A tryptophan on a helix, flanked by two phenylalanines, was the landmark of the binding site on lactoylglutathione lyase, the target of a 92-residue minibinder.

Target sequence: MSETQGYVFNHTMLRIKDPEASNKFYQDVLGMSLVRKLDFEEWKFSLYFLAYLEEGEKVPSEEKANAAYTFGRQSVLELTHNWGTEKEDGAVYHDGNSDPRGFGHICVSVPDIKKACERFEKLGVEFQKKLGEGGMKNIAFIKDPDNYWIEIVQKDLM

Starting binder: GEEIVKLDEKRRTLEIELDEDTTVEFYPDRKDPNTWNGDVYVNYLGGIYGASRVYKFSKEEVEELIELAEKGEVEKARKRARELIKEKLEKR

Structure prediction before any mutation:
């Protein structure tokens, strides 16, 4: 019996400058659903939990059930907004891809990468690497509003 | 423990309970000797879950809190910590 049986890679957290921009990007451009939101008004920060929902998947509305759902499933993106960062000039957070390097990117797998990238271009999404560029011709990198890199892949082309 | 204020000289940390569900832990910044981090942990759902935000403090601000803790001035340290955090939020 594995001592790690039942372990789940639940989420990655990214700090965001502007929740309006980031939520629009992840929800409208990438099509994720908001499954949980928390506001800590006294301490002036908010958390947004996003996920891709499978067909028929239901998100509980009751607080305790929702928390268990959110922290029990795989593949949740947590966005953390420290209130006030949206008013700062320029970039607020380091994306990890310049010295000193650390965090690199998250990845979204799509069923049709050509179609997805054509759509991203029409929507004005910024690319770090367009499909077909460079040596890795079958992947792309797009950037979210904080310049975090998002790798776009199609599993049967890897 | 159960202490409202906990100073750990070996780890160079100062922990202060801000309220029943909230604790701040101060520790030195790894890169700037004149800066400390204050990590405010907020527990919810009976402590099953937590969330946090990190604030930056000057060395002088934290040294004031440490002096209060060393003197056993627990409520003064608690009030001062809350005041300092509130000031950072209001200036942003």
């Amino acid at each position: 019996m594995s001592e790690t049986q039942g372990y789940v890679f639940n989420h990655t957290m990214l700090r965001i400058k502007d929740p309006e921009a980031s939520n629009k990007f992840y929800q409208d451009v990438l099509g994720m659903s908001l499954v949980r939101k928390l506001d800590f008004e006294e301490w002036k920060f908010s958390l947004y939990f996003l996920a891709y929902l499978e067909e028929g998947e239901k998100v509980p509305s009751e607080e305790k059930a929702n928390a268990a759902y959110t922290f029990g499933r795989q593949s949740v993106l947590e966005l953390t907004h420290n209130w006030g960062t949206e008013k700062e000039d320029g970039a607020v957070y380091h994306d990890g891809n310049s010295d000193p390097r650390g965090f690199g990117h998250i990845c979204v797998s799509v069923p049709d990468i050509k179609k997805a990238c054509e759509r991203f271009e029409k929507l004005g999404v910024e690319f770090q690497k367009k499909l077909g560029e460079g040596g890795m011709k079958n992947i792309a990198f797009i950037k979210d509003p904080d310049n975090y890199w998002i790798e776009i892949v199609q599993k049967d082309l890897m | 423990g159960e202490e409202i204020v906990k100073l750990d000289e070996k780890r160079r940390t100062l922990e202060i309970e801000l309220d029943e569900d909230t604790t701040v832990e101060f520790y030195p910044d790894r890169k700037d000797p004149n800066t400390w981090n204050g990590d405010v942990y907020v527990n919810y759902l009976g402590g099953i879950y937590g969330a946090s935000r990190v604030y930056k403090f000057s060395k002088e601000e934290v040294e004031e809190l440490i002096e209060l803790a060393e003197k056993g001035e627990v409520e003064k340290a608690r009030k001062r910590a809350r005041e300092l955090i509130k000031e950072k939020l209001e200036k942003r």

Every structure and binding outcome described here was computed rather than measured.

In the starting model, binder residues Leu18, Thr22, Val40, Val42, Ile85 and Leu89 surrounded this tryptophan, Trp43. The binder's Tyr44 lay against target Leu38 and Phe40, and its Arg82 formed a salt bridge with target Glu42. Each mutant of the binder was compared with the reference, the best design up to that point.

## V42W

The predicted interaction of the V42W mutant lost strength against the starting design. Binder Val42 had rested on target Phe40 and Trp43, and the mutant could not be placed reliably. An indole was probably too bulky for this strand position.

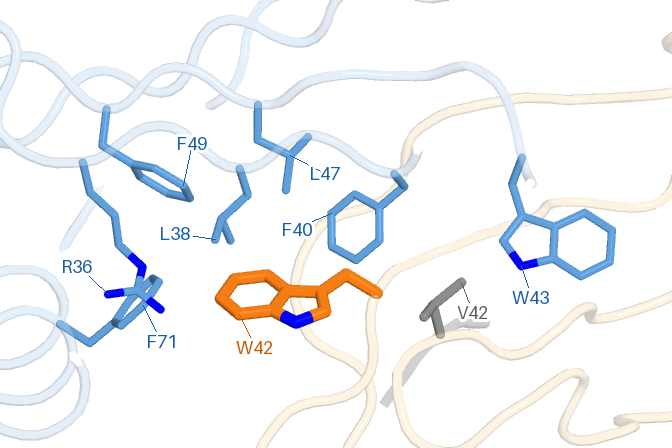
V42W near target Phe40 and Trp43, with the old side chain gray, the new one orange and target residues blue. Here and below, any dashes link polar atoms that lie close in one sampled model; the text follows the consensus of the predictions, so the two can differ.

## D19V/Y49M/L89E

Introducing D19V/Y49M/L89E greatly lowered predicted affinity, and no dependable pose emerged. Binder Asp19 had faced the like charge of target Glu42, but any relief came alongside the loss of a ring against target Ala67 and Phe71 and a new charge beside target Trp43.

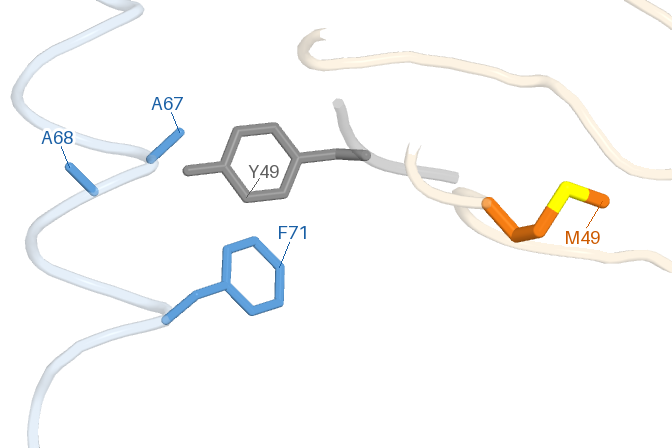
Y49M, overlaid on the earlier pose, near target Ala67 and Phe71.

## T22V

T22V brought no appreciable shift in modelled binding and was not kept. Valine, similar in shape to threonine, still touched target Trp43. The binder moved, however, and its Tyr49 traded target Ala67 for Leu38, Phe40 and Leu47.

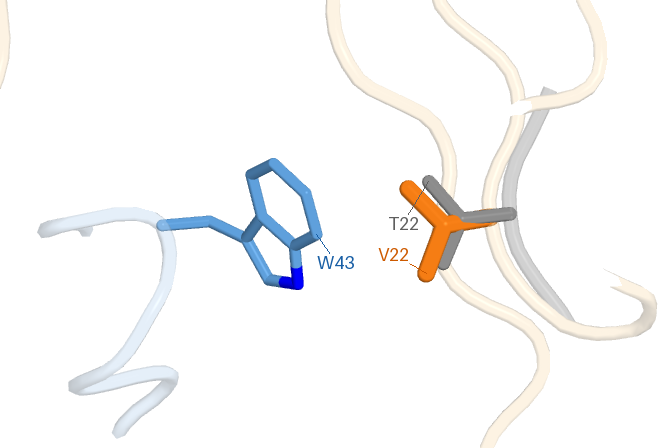
T22V beside target Trp43.

## T22M/Y49F/R82V

The computed interaction of T22M/Y49F/R82V was far weaker than that of the reference. The mutations lengthened a side chain beside target Trp43, removed the binder's Tyr49 hydroxyl and took away the charged partner of target Glu42. The pose was uncertain, and their effects could not be separated.

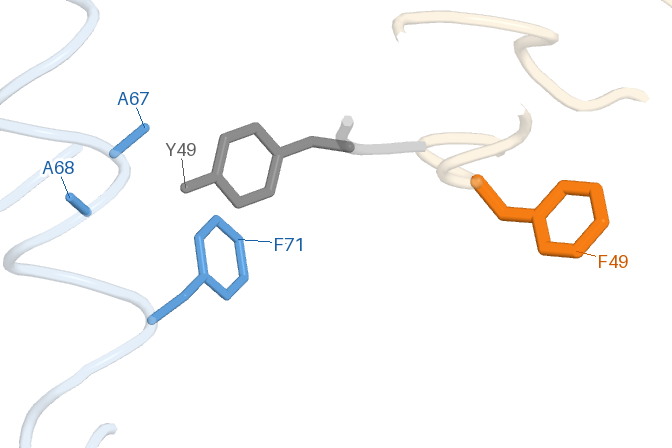
Y49F, overlaid on the earlier pose, near target Ala67 and Phe71.

## A51E

Introducing A51E lowered the expected affinity. Binder Ala51 had sat in a loop against target Phe40 and Phe45. The mutant had no well-defined placement, plausibly because a larger, charged side chain suited these rings poorly.

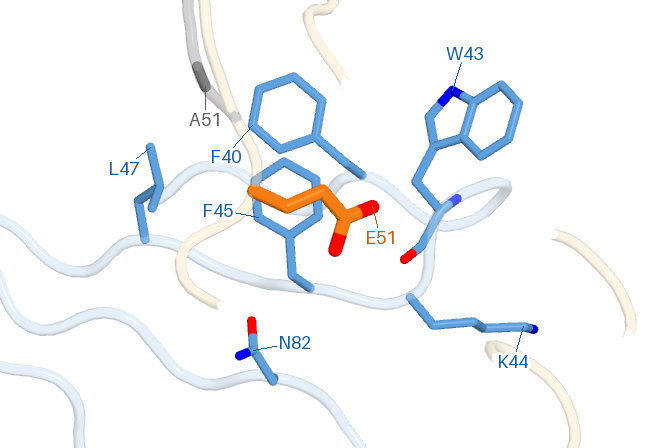
A51E, overlaid on the earlier pose, near target Phe40 and Phe45.

## K31R/G47I/S52N

With K31R/G47I/S52N came a large improvement in predicted binding, and this mutant became the reference. Binder Ser52 had only grazed target Phe45, whereas Asn52 lay against target Met13 and Thr80, hydrogen-bonded to Thr80 and made a backbone hydrogen bond to Arg15. Binder Ile47 reached target Phe71, supplying nonpolar surface that glycine lacked, while Arg31 made no lasting contact.

The pose also shifted, adding hydrogen bonds from binder Thr22 to target Trp43 and from binder Tyr49 to target Arg36. The contacts pointed to positions 47 and 52, although this mutant alone could not apportion the gain.

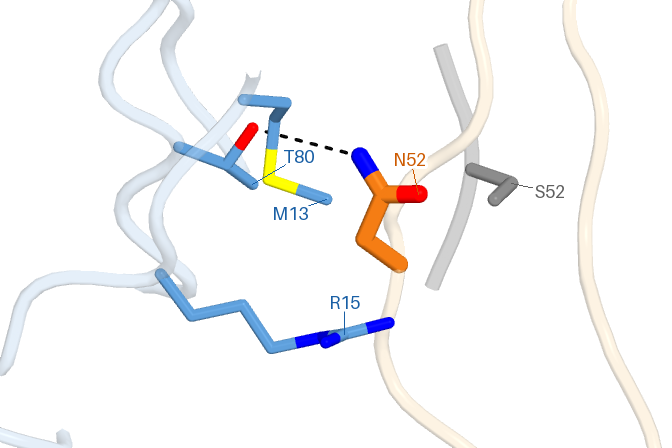
S52N near target Met13, Arg15 and Thr80, with the old binder overlaid on the new pose.

## Y49I

The modelled interaction of Y49I lost much of its strength against the new reference. Binder Tyr49 had hydrogen-bonded to target Arg36 and covered Leu38, Phe40, Leu47 and Phe71. Isoleucine reached only Phe40 and Leu47, suggesting that this broad patch called for a large ring with a polar tip.

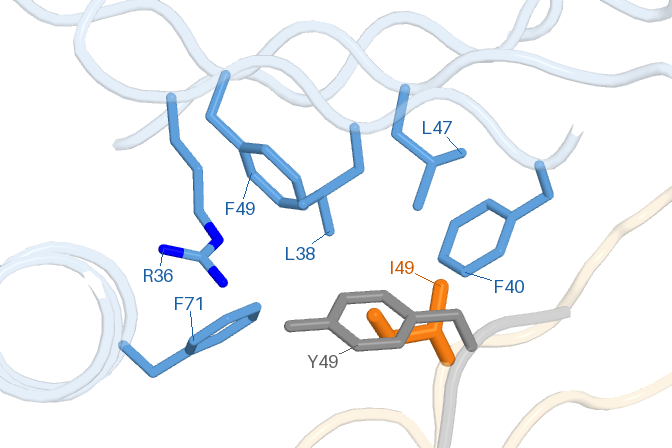
Y49I among target Arg36, Leu38, Phe40, Leu47 and Phe71.

## I47A

Introducing I47A sharply reduced predicted affinity. Alanine lost the contact with target Phe71, and elsewhere binder Arg82 came away from target Trp43. This single mutation showed that isoleucine mattered in this reference, probably through its greater hydrophobic bulk.

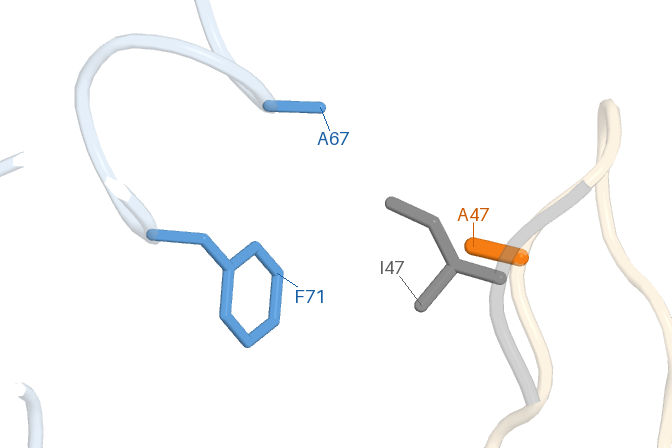
I47A near target Ala67 and Phe71.

## L18P/L45E/A51P

L18P/L45E/A51P left computed binding about the same and was not adopted. Binder Pro18 still met target Trp43, and Glu45 still met target Glu63. Pro51, which has no amide hydrogen, lost alanine's backbone hydrogen bond to target Asn82 and its contact with Phe45. Binder Asn52 exchanged target Met13 and Arg15 for Phe45 and the Trp43 backbone, which may have compensated.

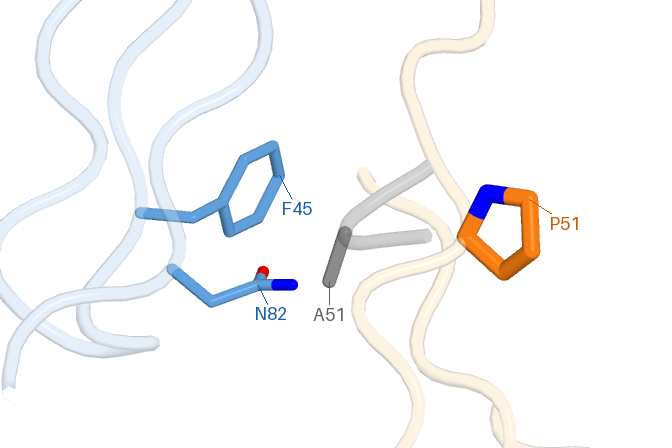
A51P near target Phe45 and Asn82.

## R92F

The R92F mutant made a weaker predicted interaction than the reference. The binder's terminal arginine had only brushed target Trp83 and Glu88, and phenylalanine settled on target Gly84 instead. Losing a positive charge near the glutamate may have outweighed this new contact.

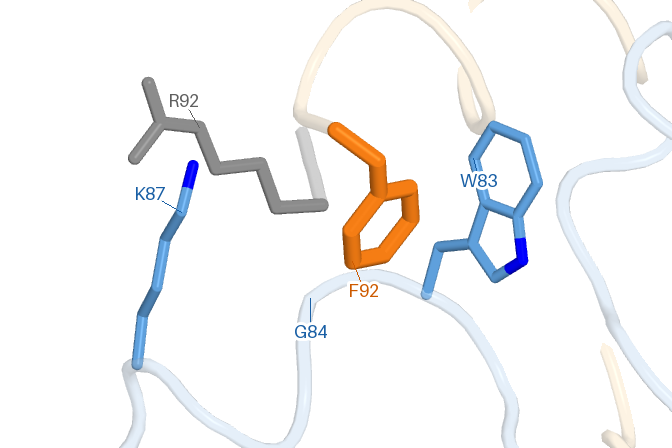
R92F near target Trp83, Gly84 and Lys87.

## L89G

Introducing L89G roughly preserved the expected affinity, and the reference stood. Glycine gave up leucine's contacts with target Trp43 and Lys44, and binder Val42 also lost touch with the tryptophan. The contacts did not explain why these losses were tolerated.

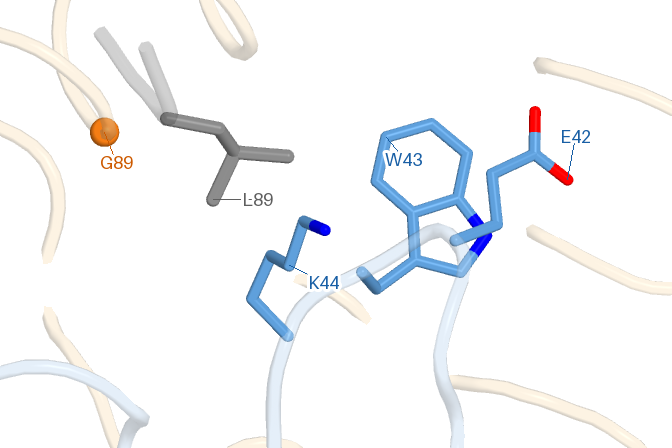
L89G near target Trp43 and Lys44.

## R82Y

R82Y produced an improvement in modelled binding and was carried forward. On the binder's second helix, tyrosine replaced the salt bridge to target Glu42 with a hydrogen bond and kept the contact with Trp43. Its ring may have suited the indole better than a flexible arginine did. The gain came although binder Ile47 drew away from target Phe71.

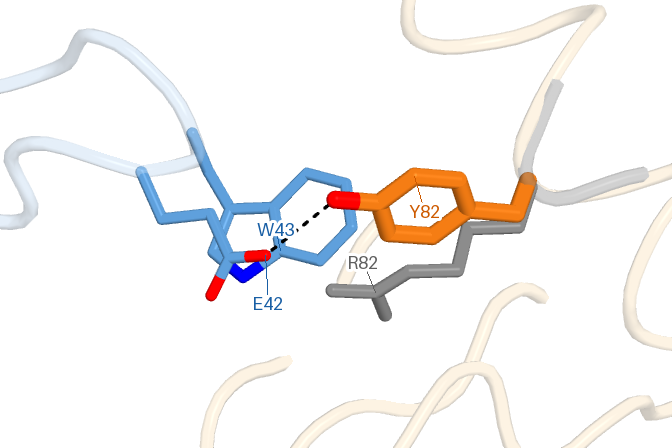
R82Y beside target Glu42 and Trp43.

## P28K/V40I/K79E

The predicted interaction of P28K/V40I/K79E fell far below that of the updated reference. Binder Ile40 pressed on target Trp43, which valine had only skimmed, while positions 28 and 79 stayed off the interface. Binder Ala51 lost its hydrogen bond to target Asn82, and Asn52 its hold on target Thr80, suggesting an indirect disturbance of their loop.

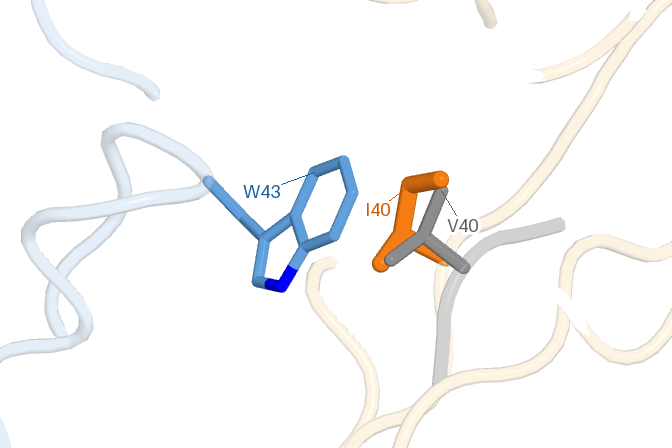
V40I beside target Trp43.

## V42W/Y44Q/N52S

Introducing V42W/Y44Q/N52S severely lowered computed affinity and left no trustworthy pose. V42W had already been unfavorable alone. Here the binder also gave up the ring that lay on target Leu38, Phe40 and Glu63, and the asparagine that engaged target Thr80, so no single cause could be assigned.

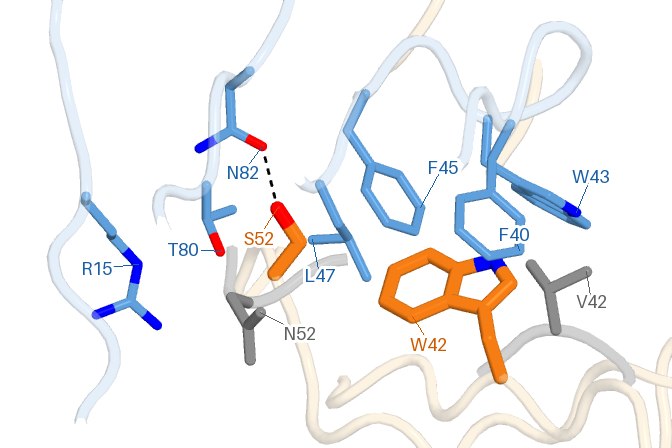
N52S and V42W near target Arg15, Phe40, Trp43 and Thr80.

## D19H

D19H led to a decline in predicted binding. Histidine replaced a like-charge pairing with a hydrogen bond and close contact to target Glu42, and binder Ile47 regained target Phe71. However, binder Lys86 lost its salt bridge to that glutamate, possibly the more valuable interaction.

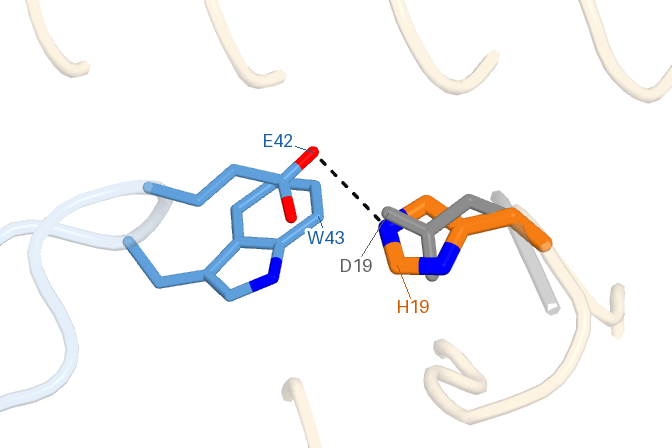
D19H near target Glu42 and Trp43.

## T22V/L45Y/I47V

The modelled interaction of T22V/L45Y/I47V was much weaker than that of the reference. Binder Tyr45 kept the contact with target Glu63 and Val47 reached target Phe71, but Val22 could not hydrogen-bond to target Trp43. That bond had been absent from the starting design, which might explain why T22V was harmless there. Binder loop contacts with target Asn82 and Met13 also disappeared, and the other mutations may have contributed.

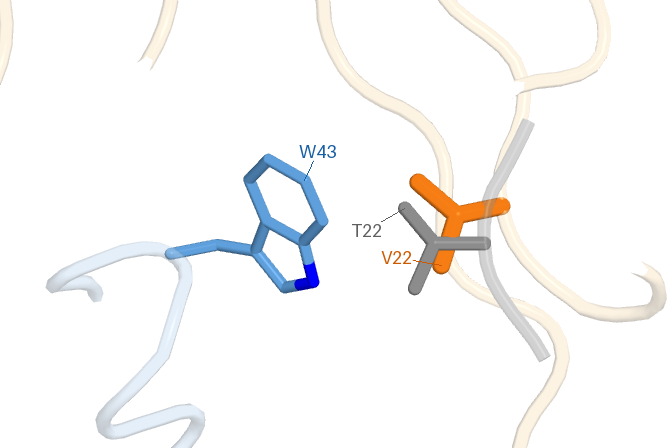
T22V beside target Trp43.

## V54I

Introducing V54I lowered predicted affinity. Neither side chain made steady contact with the target, but nearby binder Asn52 lost its contact with target Met13 and its hydrogen bonds to Arg15 and Thr80. The added bulk probably displaced the loop, a cost that new contacts with target Phe71 and Glu42 did not offset.

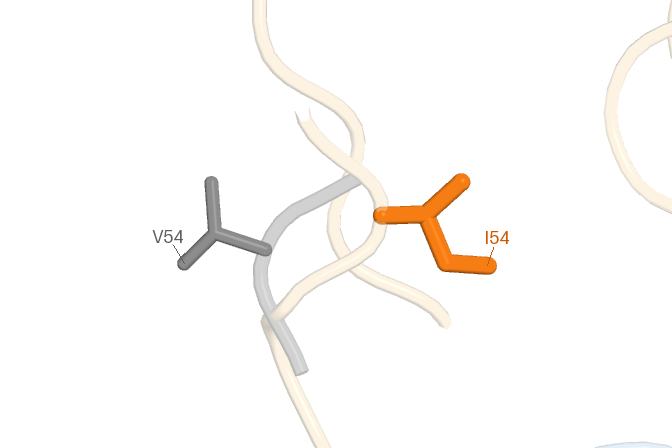
V54I, with the old binder overlaid on the new pose and no target residue close enough to draw.

## The final design and its interface

The best design overall was K31R/G47I/S52N/R82Y, which had a confidently modelled interface and was predicted to bind far better than the starting binder.

Final binder: GEEIVKLDEKRRTLEIELDEDTTVEFYPDRRDPNTWNGDVYVNYLGIIYGANRVYKFSKEEVEELIELAEKGEVEKARKRAYELIKEKLEKR

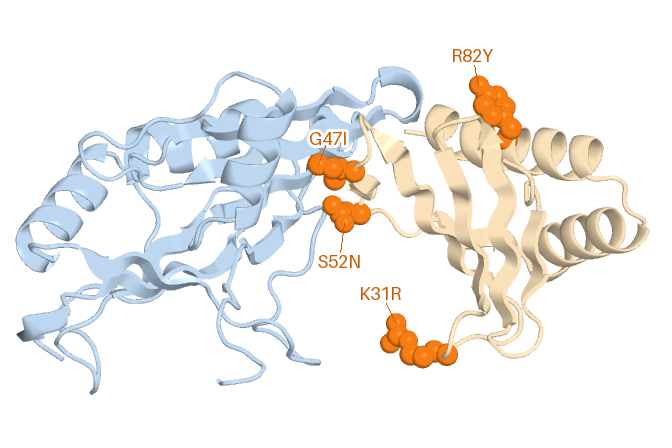
The final complex, with the target pale blue, the binder pale orange and side chains that differ from the start as orange spheres.

The predictions favored a binder that enclosed target Trp43 in mostly nonpolar side chains, including Leu18, Ile85 and a compact Val42, with Thr22 adding a hydrogen bond. Tyrosine was preferred to arginine at binder position 82, where it met both target Trp43 and Glu42, while binder Lys86 supplied the salt bridge. Over the target patch of Leu38, Phe40, Leu47 and Phe71, the models favored the ring and hydroxyl of binder Tyr49, with Tyr44 alongside and isoleucine rather than alanine at position 47. They also favored a binder loop that held the polar Asn52 against target Thr80.

The same predictions argued against bulk at binder position 42, an acidic residue at 51, small side chains at 47 or 49, histidine at 19 and phenylalanine at 92. Even conservative changes away from the interface were disfavored when they loosened the binder's Asn52 loop from target Thr80.